Antibody Recognition of Cas2, a CRISPR-Associated Endonuclease

The target was the CRISPR-associated endonuclease Cas2 from Nitrosopumilus sp., possibly a single domain of it: MGQVSFFEINLSYKDINQILDDLYSNIEKTNNNKIKNIYKILDTSKDAISSSLSPSSLSQSSLSQSSPPKTSTKIKLRHDQWIKIIECCQSNEYITELLESKINFLKKYKQKAIN
The starting antibody, with VH and VL each numbered sequentially from the first residue: VH: EVQLVESGGGLVQPGGSLRLSCAASGFTYGSLHFHWVRQAPGKGLEWVGLINTNSGATIYDPKFQDRATISADNSKNTAYLQMNSLRAEDTAVYYCARRGTNRLEYWGQGTLVTVSS VL: DIQMTQSPSSLSASVGDRVTITCRASRDIDDILNWYQQKPGKAPKVLIYYADRLKEGVPSRFSGSGSGTDYTLTISSLQPEDFATYYCLQDYLSRGTFGQGTKVEIK

Here is the predicted structure of the unmutated complex.
């Protein structure tokens, strides 16, 4: 398997926004370039969710209960970048637990695939 | 100190165009969304659209999709709104707002556009 | 297109009153709803984001609640400086829609 530990985590639009808020707060305090780079990746991925919607798919009135557009995307980052996100978001228990759970699952999957 | 300053308002004839500027200063990080919001006299707020200055992506309210263009010049930390085919109902104060994803939105003081013959 | 229905359009209240303003979205917006206060001749300012998070510096008499499609702004004890127009904004998938506004007037 690869020499670089990447984890691909599916995150909702809301989850990405909450992470971006905490990253931005850290950037304002620290001016940390590593966190700025992570911010740019997530911000671009959030736009991909929003831009994937066509005007015709949104032209329908809100009168129907049709299934909503895709509201999540897969975020691929190095393991150390995910840890930095968790550190920035530590006051947000929901986000930290979500990310830790997904990372632990992916570690077990990679270990299982190797064996 | 964070500031947003709109400019480019004034009197425009029906069928004409507007090009508004929003100059941003005092932000620690420049990769943010600029929003355009307008308010007709005595009326409520109306969202026009946004640009993500990181990716260049734009999103518009469908009402303005055909005739609005939002752009940015990152070297000047400035966003622009171009609107064509103006009508009397486009008379409004036009605000820019910058959405910092850290839960704070910053607003300019607005620039008045009057569409009148 | 997500529609926002805000009610009431206006209300009259006295200092000390509890004021409740509601917004209903045409679909689930996953709590991505902000509340703004606007005074005449001024730009709006944000009070609450993500439905229930109070912006730093905003008095604790302001609170937000709700989820899914139904959201509420509450002022627990109205003060003289709270007479203003209030707007909800949904920003789900980066596509903003304001409610129509609620003008809070002194009785």
């Amino acid at each position: 398997m690869g020499q670089v530990s990447f984890f691909e985590i599916n995150l909702s639009y809301k989850d990405i926004n909450q992470i971006l808020d905490d990253l931005y707060s850290n950037i304002e305090k620290t001016n940390n370039n590593k966190i700025k780079n992570i911010y740019k990746i997530l911000d671009t991925s959030k736009d991909a969710i929003s831009s994937s919607l066509s005007p015709s798919s949104l032209s329908q009135s809100s009168l129907s209960q049709s299934s909503p557009p895709k509201t999540s995307t897969k975020i691929k980052l190095r393991h150390d970048q995910w840890i930095k996100i968790i550190e920035c978001c530590q006051s947000n228990e929901y986000i930290t637990e979500l990310l830790e759970s997904k990372i632990n699952f992916l570690k077990k999957y990679k270990q299982k695939a190797i064996n | 100190e964070v500031q947003l300053v709109e400019s480019g308002g004034g009197l425009v004839q029906p069928g004409g165009s507007l090009r508004l500027s929003c100059a941003a200063s005092g932000f620690t990080y420049g990769s943010l969304h600029f929003h355009w919001v307008r308010q007709a006299p005595g009326k409520g707020l109306e969202w026009v659209g946004l640009i993500n200055t990181n990716s260049g992506a734009t999103i518009y309210d469908p009402k303005f999709q055909d005739r609005a263009t939002i752009s940015a010049d990152n070297s000047k930390n400035t966003a622009y709104l171009q609107m064509n085919s103006l009508r009397a109902e486009d008379t409004a104060v036009y605000y820019c707002a910058r959405r910092g994803t850290n839960r704070l939105e910053y607003w300019g003081q607005g620039t008045l556009v009057t569409v009148s013959s | 297109d997500i529609q926002m229905t805000q009610s009431p359009s206006s209300l009259s209240a006295s200092v000390g009153d509890r004021v409740t303003i509601t917004c209903r979205a045409s679909r689930d917006i996953d709590d991505i709803l902000n509340w703004y206060q606007q005074k005449p001749g001024k730009a709006p300012k944000v009070l609450i984001y993500y439905a229930d998070r109070l912006k730093e510096g905003v008095p604790s008499r302001f609170s937000g609640s709700g989820s899914g499609t139904d959201y509420t702004l509450t002022i627990s004890s109205l003060q003289p400086e709270d007479f203003a127009t209030y707007y909800c904004l949904q920003d789900y998938l980066s596509r903003g829609t304001f409610g129509q506004g609620t003008k809070v007037e002194i009785k």
Structures and effects alike were computed, not measured, and no experiment has confirmed any of them.

Trial 1. The change was L to R at position 93 of VL, in CDR-L3. In the baseline, here the starting antibody, L93 lay against Y13 and L53 of Cas2, and its backbone hydrogen-bonded to Cas2 S50. So, the L93R variant versus the baseline: the variant was predicted to bind more weakly, and the baseline stood. The model could not settle on a reliable placement for R93, so there were no new contacts to interpret. A likely reason is that a long, charged side chain was a poor substitute for leucine beside a tyrosine and a leucine.

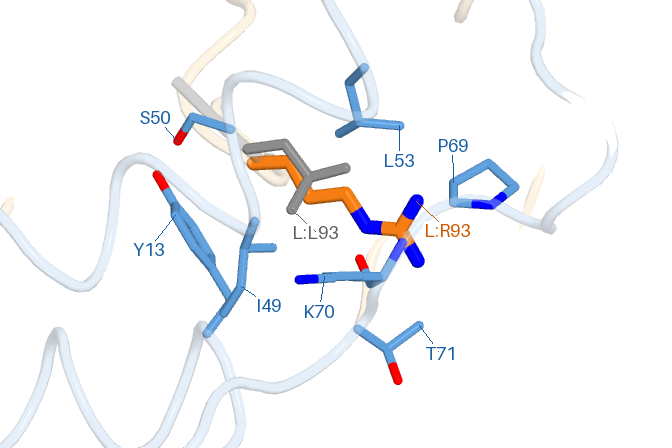
VL L93R, with Cas2 residues Y13, S50, L53 and T71 among those drawn; the old side chain is gray, the new one orange and the target's residues blue. Dashes in these pictures mark polar contacts in a single prediction; the description keeps to bonds found in a majority of the models.

Trial 2. The change was S to K at position 94 of VL, the next residue along CDR-L3. S94 was small and well used: its backbone hydrogen-bonded to Cas2 Y13, and its side chain hydrogen-bonded to Y13 and S50. In the S94K variant, recognition of the target was predicted to be poorer than in the baseline, which was kept. Again the new side chain had no dependable modelled position. Lysine is much larger than serine and carries a positive charge, so it probably could not take over serine's compact, polar role.

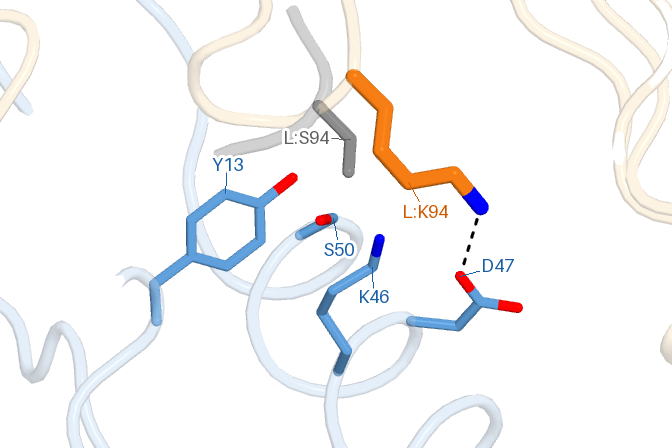
VL S94K, with Cas2 residues Y13, K46, D47 and S50.

Trial 3. The change was I to L at position 59 of VH, in CDR-H2. I59 sat at the margin of the interface and only grazed Cas2 S50. With this edit, the binder was expected to hold the target just as strongly, and the baseline was unchanged. L59 grazed the same serine. Isoleucine and leucine are nonpolar and equal in size, differing only in where they branch, which probably mattered little at so slight a contact.

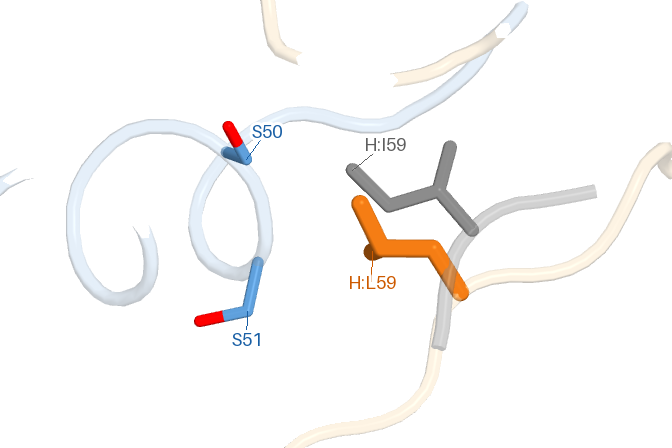
VH I59L, with Cas2 residues S50 and S51.

Trial 4. The change was N to Q at position 102 of VH, in CDR-H3. N102 made no lasting contact with Cas2. The predicted call for N102Q was no effect on binding, so the baseline remained in place. Q102 also stayed clear of the target. Elsewhere, VH R99 gained a salt bridge with Cas2 D21, while VL Y50 no longer lay against Cas2 N17. Lengthening an uncharged polar side chain that did not reach the target would be expected to change little directly; whether the two distant shifts offset each other cannot be told.

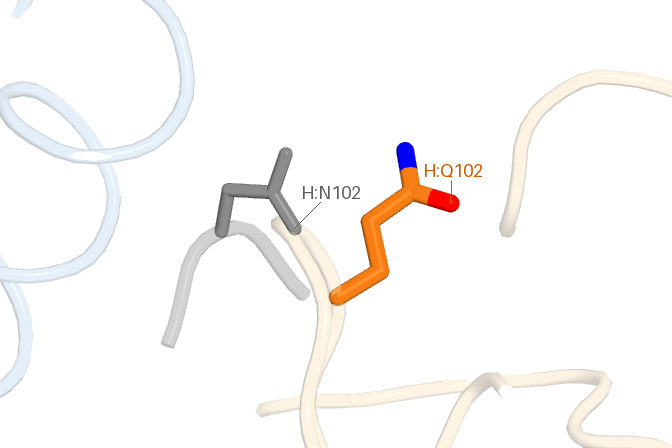
VH N102Q, with the old binder laid onto the new pose; no Cas2 residue is close enough to be drawn.

Trial 5. The change was A to L at position 57 of VH, in CDR-H2. The short side chain of A57 just reached Cas2 D47, a helix residue that also hydrogen-bonded to VH N52 and S55. According to the prediction, A57L made the binder better at holding the target, and the variant became the new baseline. L57 now lay firmly against D47. The gain probably came from size: leucine could cover the part of the aspartate that alanine scarcely met, though it offered nothing to pair with the charge.

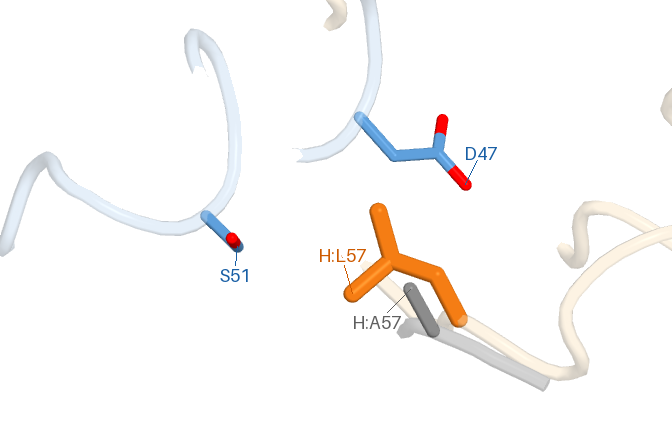
VH A57L, with Cas2 residues D47 and S51.

Trial 6. The change, made on the A57L baseline, was S to D at position 31 of VH, in CDR-H1. S31 had no steady contact with Cas2. So, the S31D variant versus the baseline: the two were predicted to bind the same, and S31 was retained. D31 made no steady contact either. Around it, VH T28 gained contact with Cas2 N31, VH T101 with D21, and the backbone of VL D1 hydrogen-bonded to S59, while VH N54 lost its contact with K40. The added negative charge found no partner on the target, and the scattered shifts do not explain the result further.

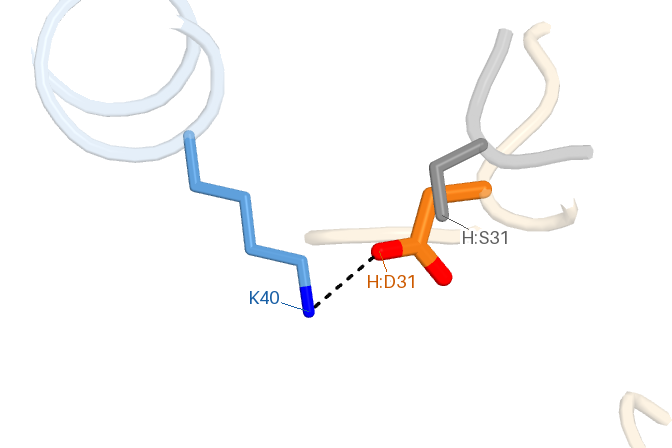
VH S31D, with Cas2 residue K40.

Trial 7. The change was R to I at position 95 of VL, in CDR-L3. The side chain of R95 hydrogen-bonded to the backbone of Cas2 S50 and L53. In the R95I variant, recognition of the target was predicted to equal that of the baseline, which was kept. I95 made no steady contact, so both hydrogen bonds were lost without a predicted penalty. One plausible reading is that these bonds, made by a long and flexible side chain, added little overall.

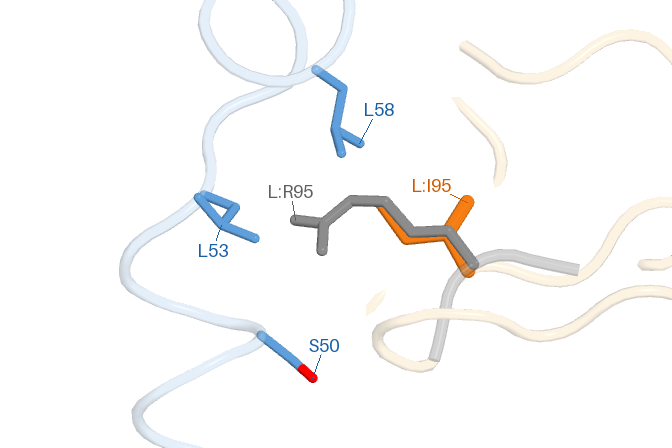
VL R95I, with Cas2 residues S50, L53 and L58.

Trial 8. The change was Y to I at position 50 of VL, in CDR-L2. Y50 rested on Cas2 Q18 and hydrogen-bonded to D21, both helix residues. Edited in this way, the binder was expected to hold the target just as strongly, and Y50 stayed in the baseline. I50 still rested on Q18 but lost the hydrogen bond to D21, since isoleucine has no polar group in its side chain. The retained nonpolar contact may have been enough to preserve the predicted binding.

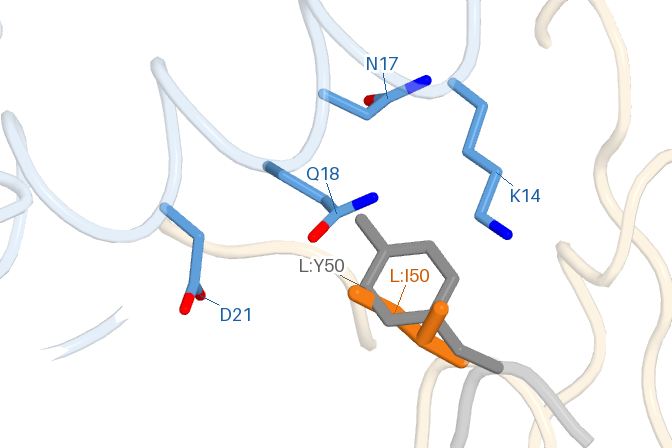
VL Y50I, with Cas2 residues K14, N17, Q18 and D21.

Trial 9. The change was T to K at position 101 of VH, in CDR-H3. T101 lay against Cas2 Y24 and S25, close to the acidic residues D21, D22 and E28. The predicted call for T101K was enhanced binding, and the variant became the new baseline, now carrying both A57L and T101K. K101 moved its contact to D21. Nearby, VH H33 met D43, VH R99 met L20, and VH R103 hydrogen-bonded to Y13. A positive side chain probably suited this acidic patch, although the accompanying contacts may have shared in the gain.

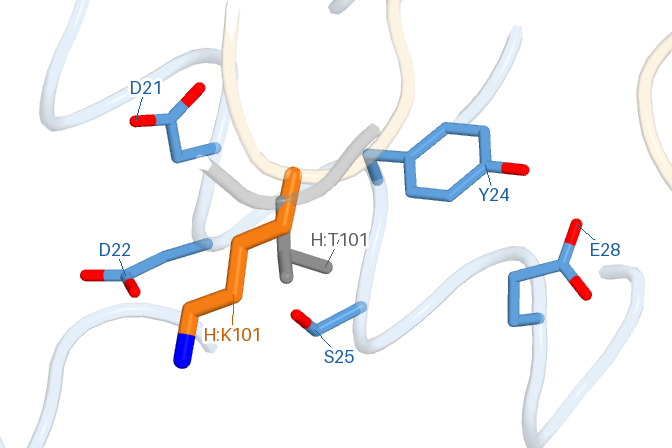
VH T101K, with Cas2 residues D21, D22, Y24, S25 and E28.

Trial 10. The change was K to I at the same position, 101 of VH. In the baseline, K101 lay against Cas2 D21. According to the prediction, K101I made the binder worse at holding the target, so K101 was kept. I101 only skimmed D21, Y24, S25 and E28. VH P62 gained contact with P55 and the backbone of VL L93 a hydrogen bond to Y13, but VH R103 lost its own hydrogen bond to Y13. Isoleucine has bulk but no charge, so this result agrees with the idea that a positive charge is useful beside D21.

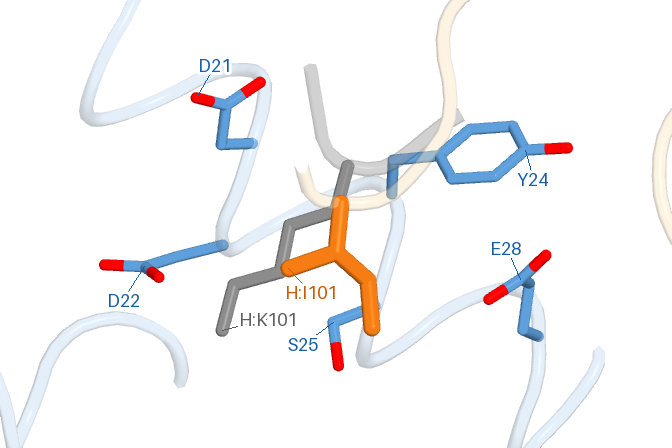
VH K101I, with Cas2 residues D21, D22, Y24, S25 and E28.

Trial 11. The change was L to E at position 93 of VL, the CDR-L3 site of the first trial. L93 still lay against Cas2 Y13 and L53, with its backbone hydrogen-bonded to S50. So, the L93E variant versus the baseline: the variant was predicted to bind more weakly, and L93 stayed. This time the new side chain was clearly placed. E93 touched I49, L53 and T71, hydrogen-bonded to T71 and kept the backbone bond to S50, but lost Y13. The likely cost was a charge set among largely nonpolar neighbors, which the new hydrogen bond did not repay.

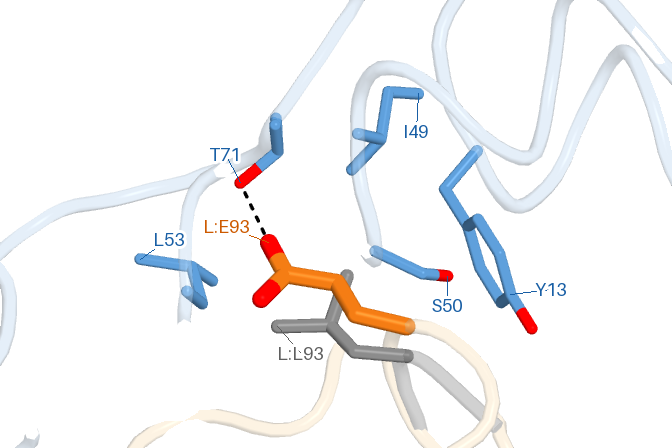
VL L93E, with Cas2 residues Y13, I49, S50, L53 and T71.

Trial 12. The change was R to K at position 27 of VL, in CDR-L1. R27 had no steady contact with Cas2 in the baseline. In the R27K variant, recognition of the target was predicted to equal that of the baseline, which did not change. K27 made no steady contact either. The swap kept the positive charge at a site the target hardly met, so little difference would be expected.

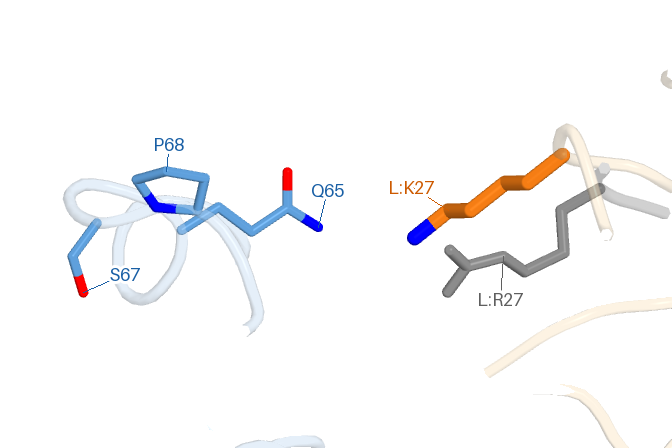
VL R27K, with Cas2 residues Q65, S67 and P68.

Trial 13. The change was R to M at position 103 of VH, in CDR-H3. R103 hydrogen-bonded to Cas2 Y13 and N17 but also sat near K46, which carries the same charge. With M103, the binder was expected to hold the target just as strongly, and R103 stayed. M103 made no steady contact. VH N102 gained contact with N17 and a backbone hydrogen bond to D21, while VH R99 lost its contacts with N17 and L20. Losing the arginine's hydrogen bonds may have been balanced by relief from the like charge of K46.

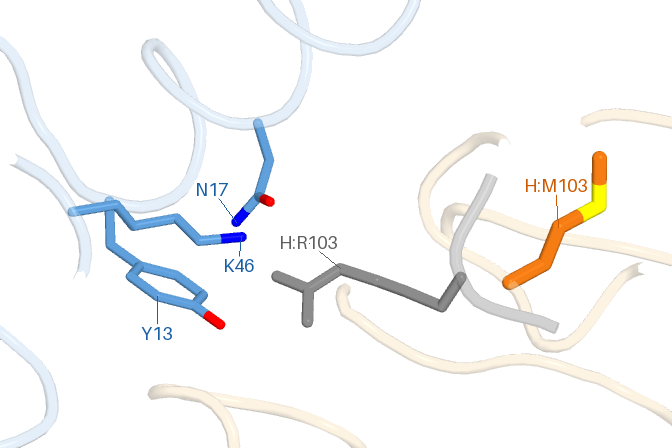
VH R103M, with Cas2 residues Y13, N17 and K46.

Trial 14. The change was R to N at position 53 of VL, in CDR-L2. R53 hydrogen-bonded to Cas2 Q18. The predicted call for R53N was no effect on binding, and the baseline stood. N53 made no steady contact, presumably because its side chain was too short to reach Q18, and the hydrogen bond between VH R103 and Y13 was lost as well. The single bond from R53 therefore seemed to add little to the predicted binding.

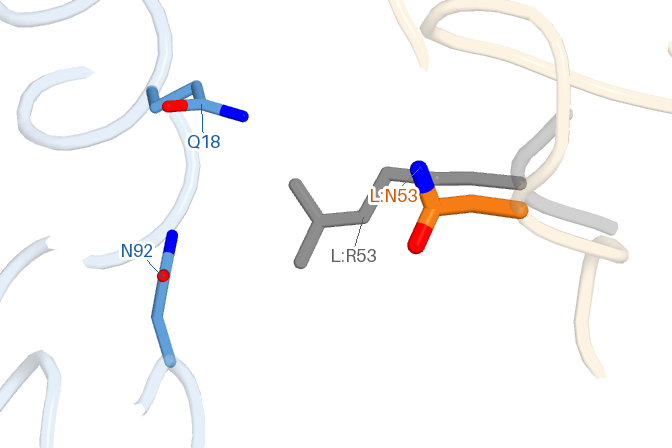
VL R53N, with Cas2 residues Q18 and N92.

Trial 15. The change was Y to F at position 29 of VH, in CDR-H1. Y29 lay against Cas2 I27, K36 and Y39. According to the prediction, Y29F made the binder no better or worse at holding the target, and Y29 was retained. F29 kept all three contacts and added Y24 and K40. Against that, VH T28 lost E28, VH H33 lost its packing against D43, and VH N54 lost its hydrogen bond to D43. The aromatic ring, common to both residues, probably did most of the work here; the tyrosine hydroxyl had no hydrogen bond to lose.

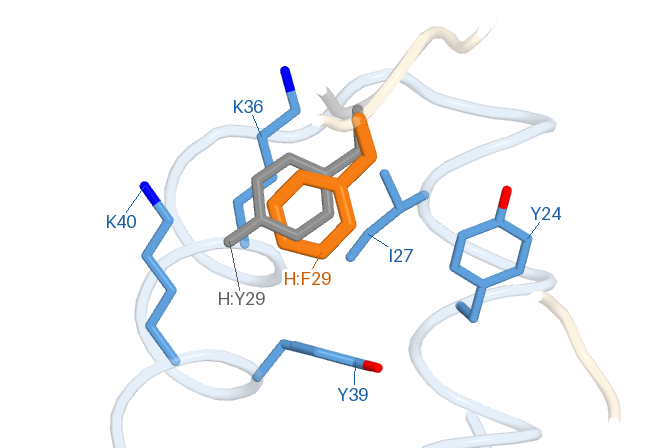
VH Y29F, with Cas2 residues Y24, I27, K36, Y39 and K40.

Trial 16. The change was N to F at position 54 of VH, in CDR-H2. N54 lay against Cas2 K40 and hydrogen-bonded to D43. So, the N54F variant versus the baseline: the variant was predicted to bind more weakly, and N54 was kept. F54 still touched K40 but could not hydrogen-bond to D43 through its nonpolar side chain. VH H33 exchanged its contacts with D43 for a hydrogen bond to D47, VH L57 gained S51, and VL L93 gained T71. Losing a polar group beside D43 is the likeliest reason, though the shift of H33 may also have counted.

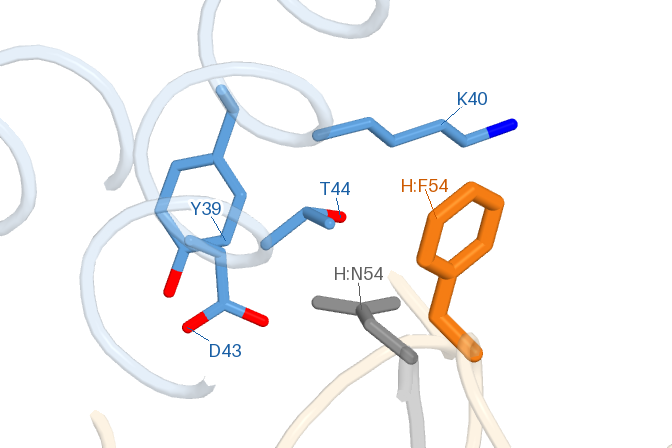
VH N54F, with Cas2 residues Y39, K40, D43 and T44.

The best design overall was the baseline that emerged from trial 9, which differed from the starting antibody by A57L and T101K, both in VH. It was predicted to bind far better than the start.
The final VH and VL: VH: EVQLVESGGGLVQPGGSLRLSCAASGFTYGSLHFHWVRQAPGKGLEWVGLINTNSGLTIYDPKFQDRATISADNSKNTAYLQMNSLRAEDTAVYYCARRGKNRLEYWGQGTLVTVSS VL: DIQMTQSPSSLSASVGDRVTITCRASRDIDDILNWYQQKPGKAPKVLIYYADRLKEGVPSRFSGSGSGTDYTLTISSLQPEDFATYYCLQDYLSRGTFGQGTKVEIK

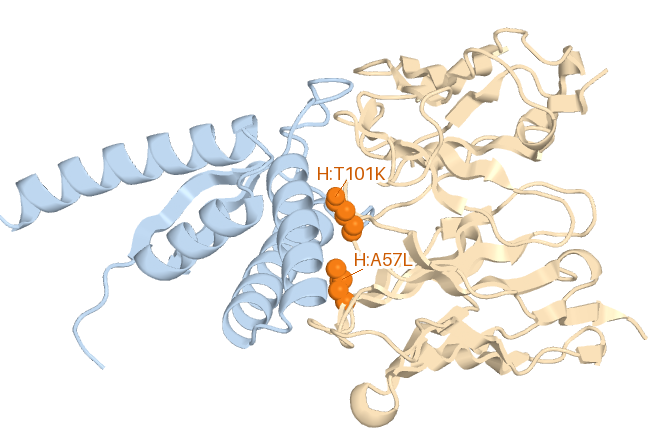
The whole final complex, with Cas2 in pale blue, the binder in pale orange, and the changed side chains at VH 57 and 101 as orange spheres.

What this target wants from a binder. The predictions favored a nonpolar residue at VL 93, facing Cas2 Y13 and L53: leucine outperformed both arginine and glutamate, so a charge of either sign is best avoided there. At VL 94, small, polar serine was favored over lysine. At VH 57, leucine was favored over alanine, which suggests that added nonpolar bulk is useful against D47. At VH 101, beside D21, lysine was favored over both threonine and isoleucine, pointing to a positive charge. At VH 54, asparagine was favored over phenylalanine, consistent with a need for polarity near D43, although Y29F lost the same hydrogen bond without a predicted loss of binding.

Other contacts looked more replaceable. VH 29 accepted either tyrosine or phenylalanine, so an aromatic residue is a sound choice. Isoleucine served as well as tyrosine at VL 50, and the polar contacts of VL R53, VL R95 and VH R103 could each be lost singly without a predicted penalty; losing several together was not tried. The broader lesson is that a visible hydrogen bond is not always an important one. The predictions favored matching charge and polarity to the nearest target residues, and filling space where the existing side chain fell short.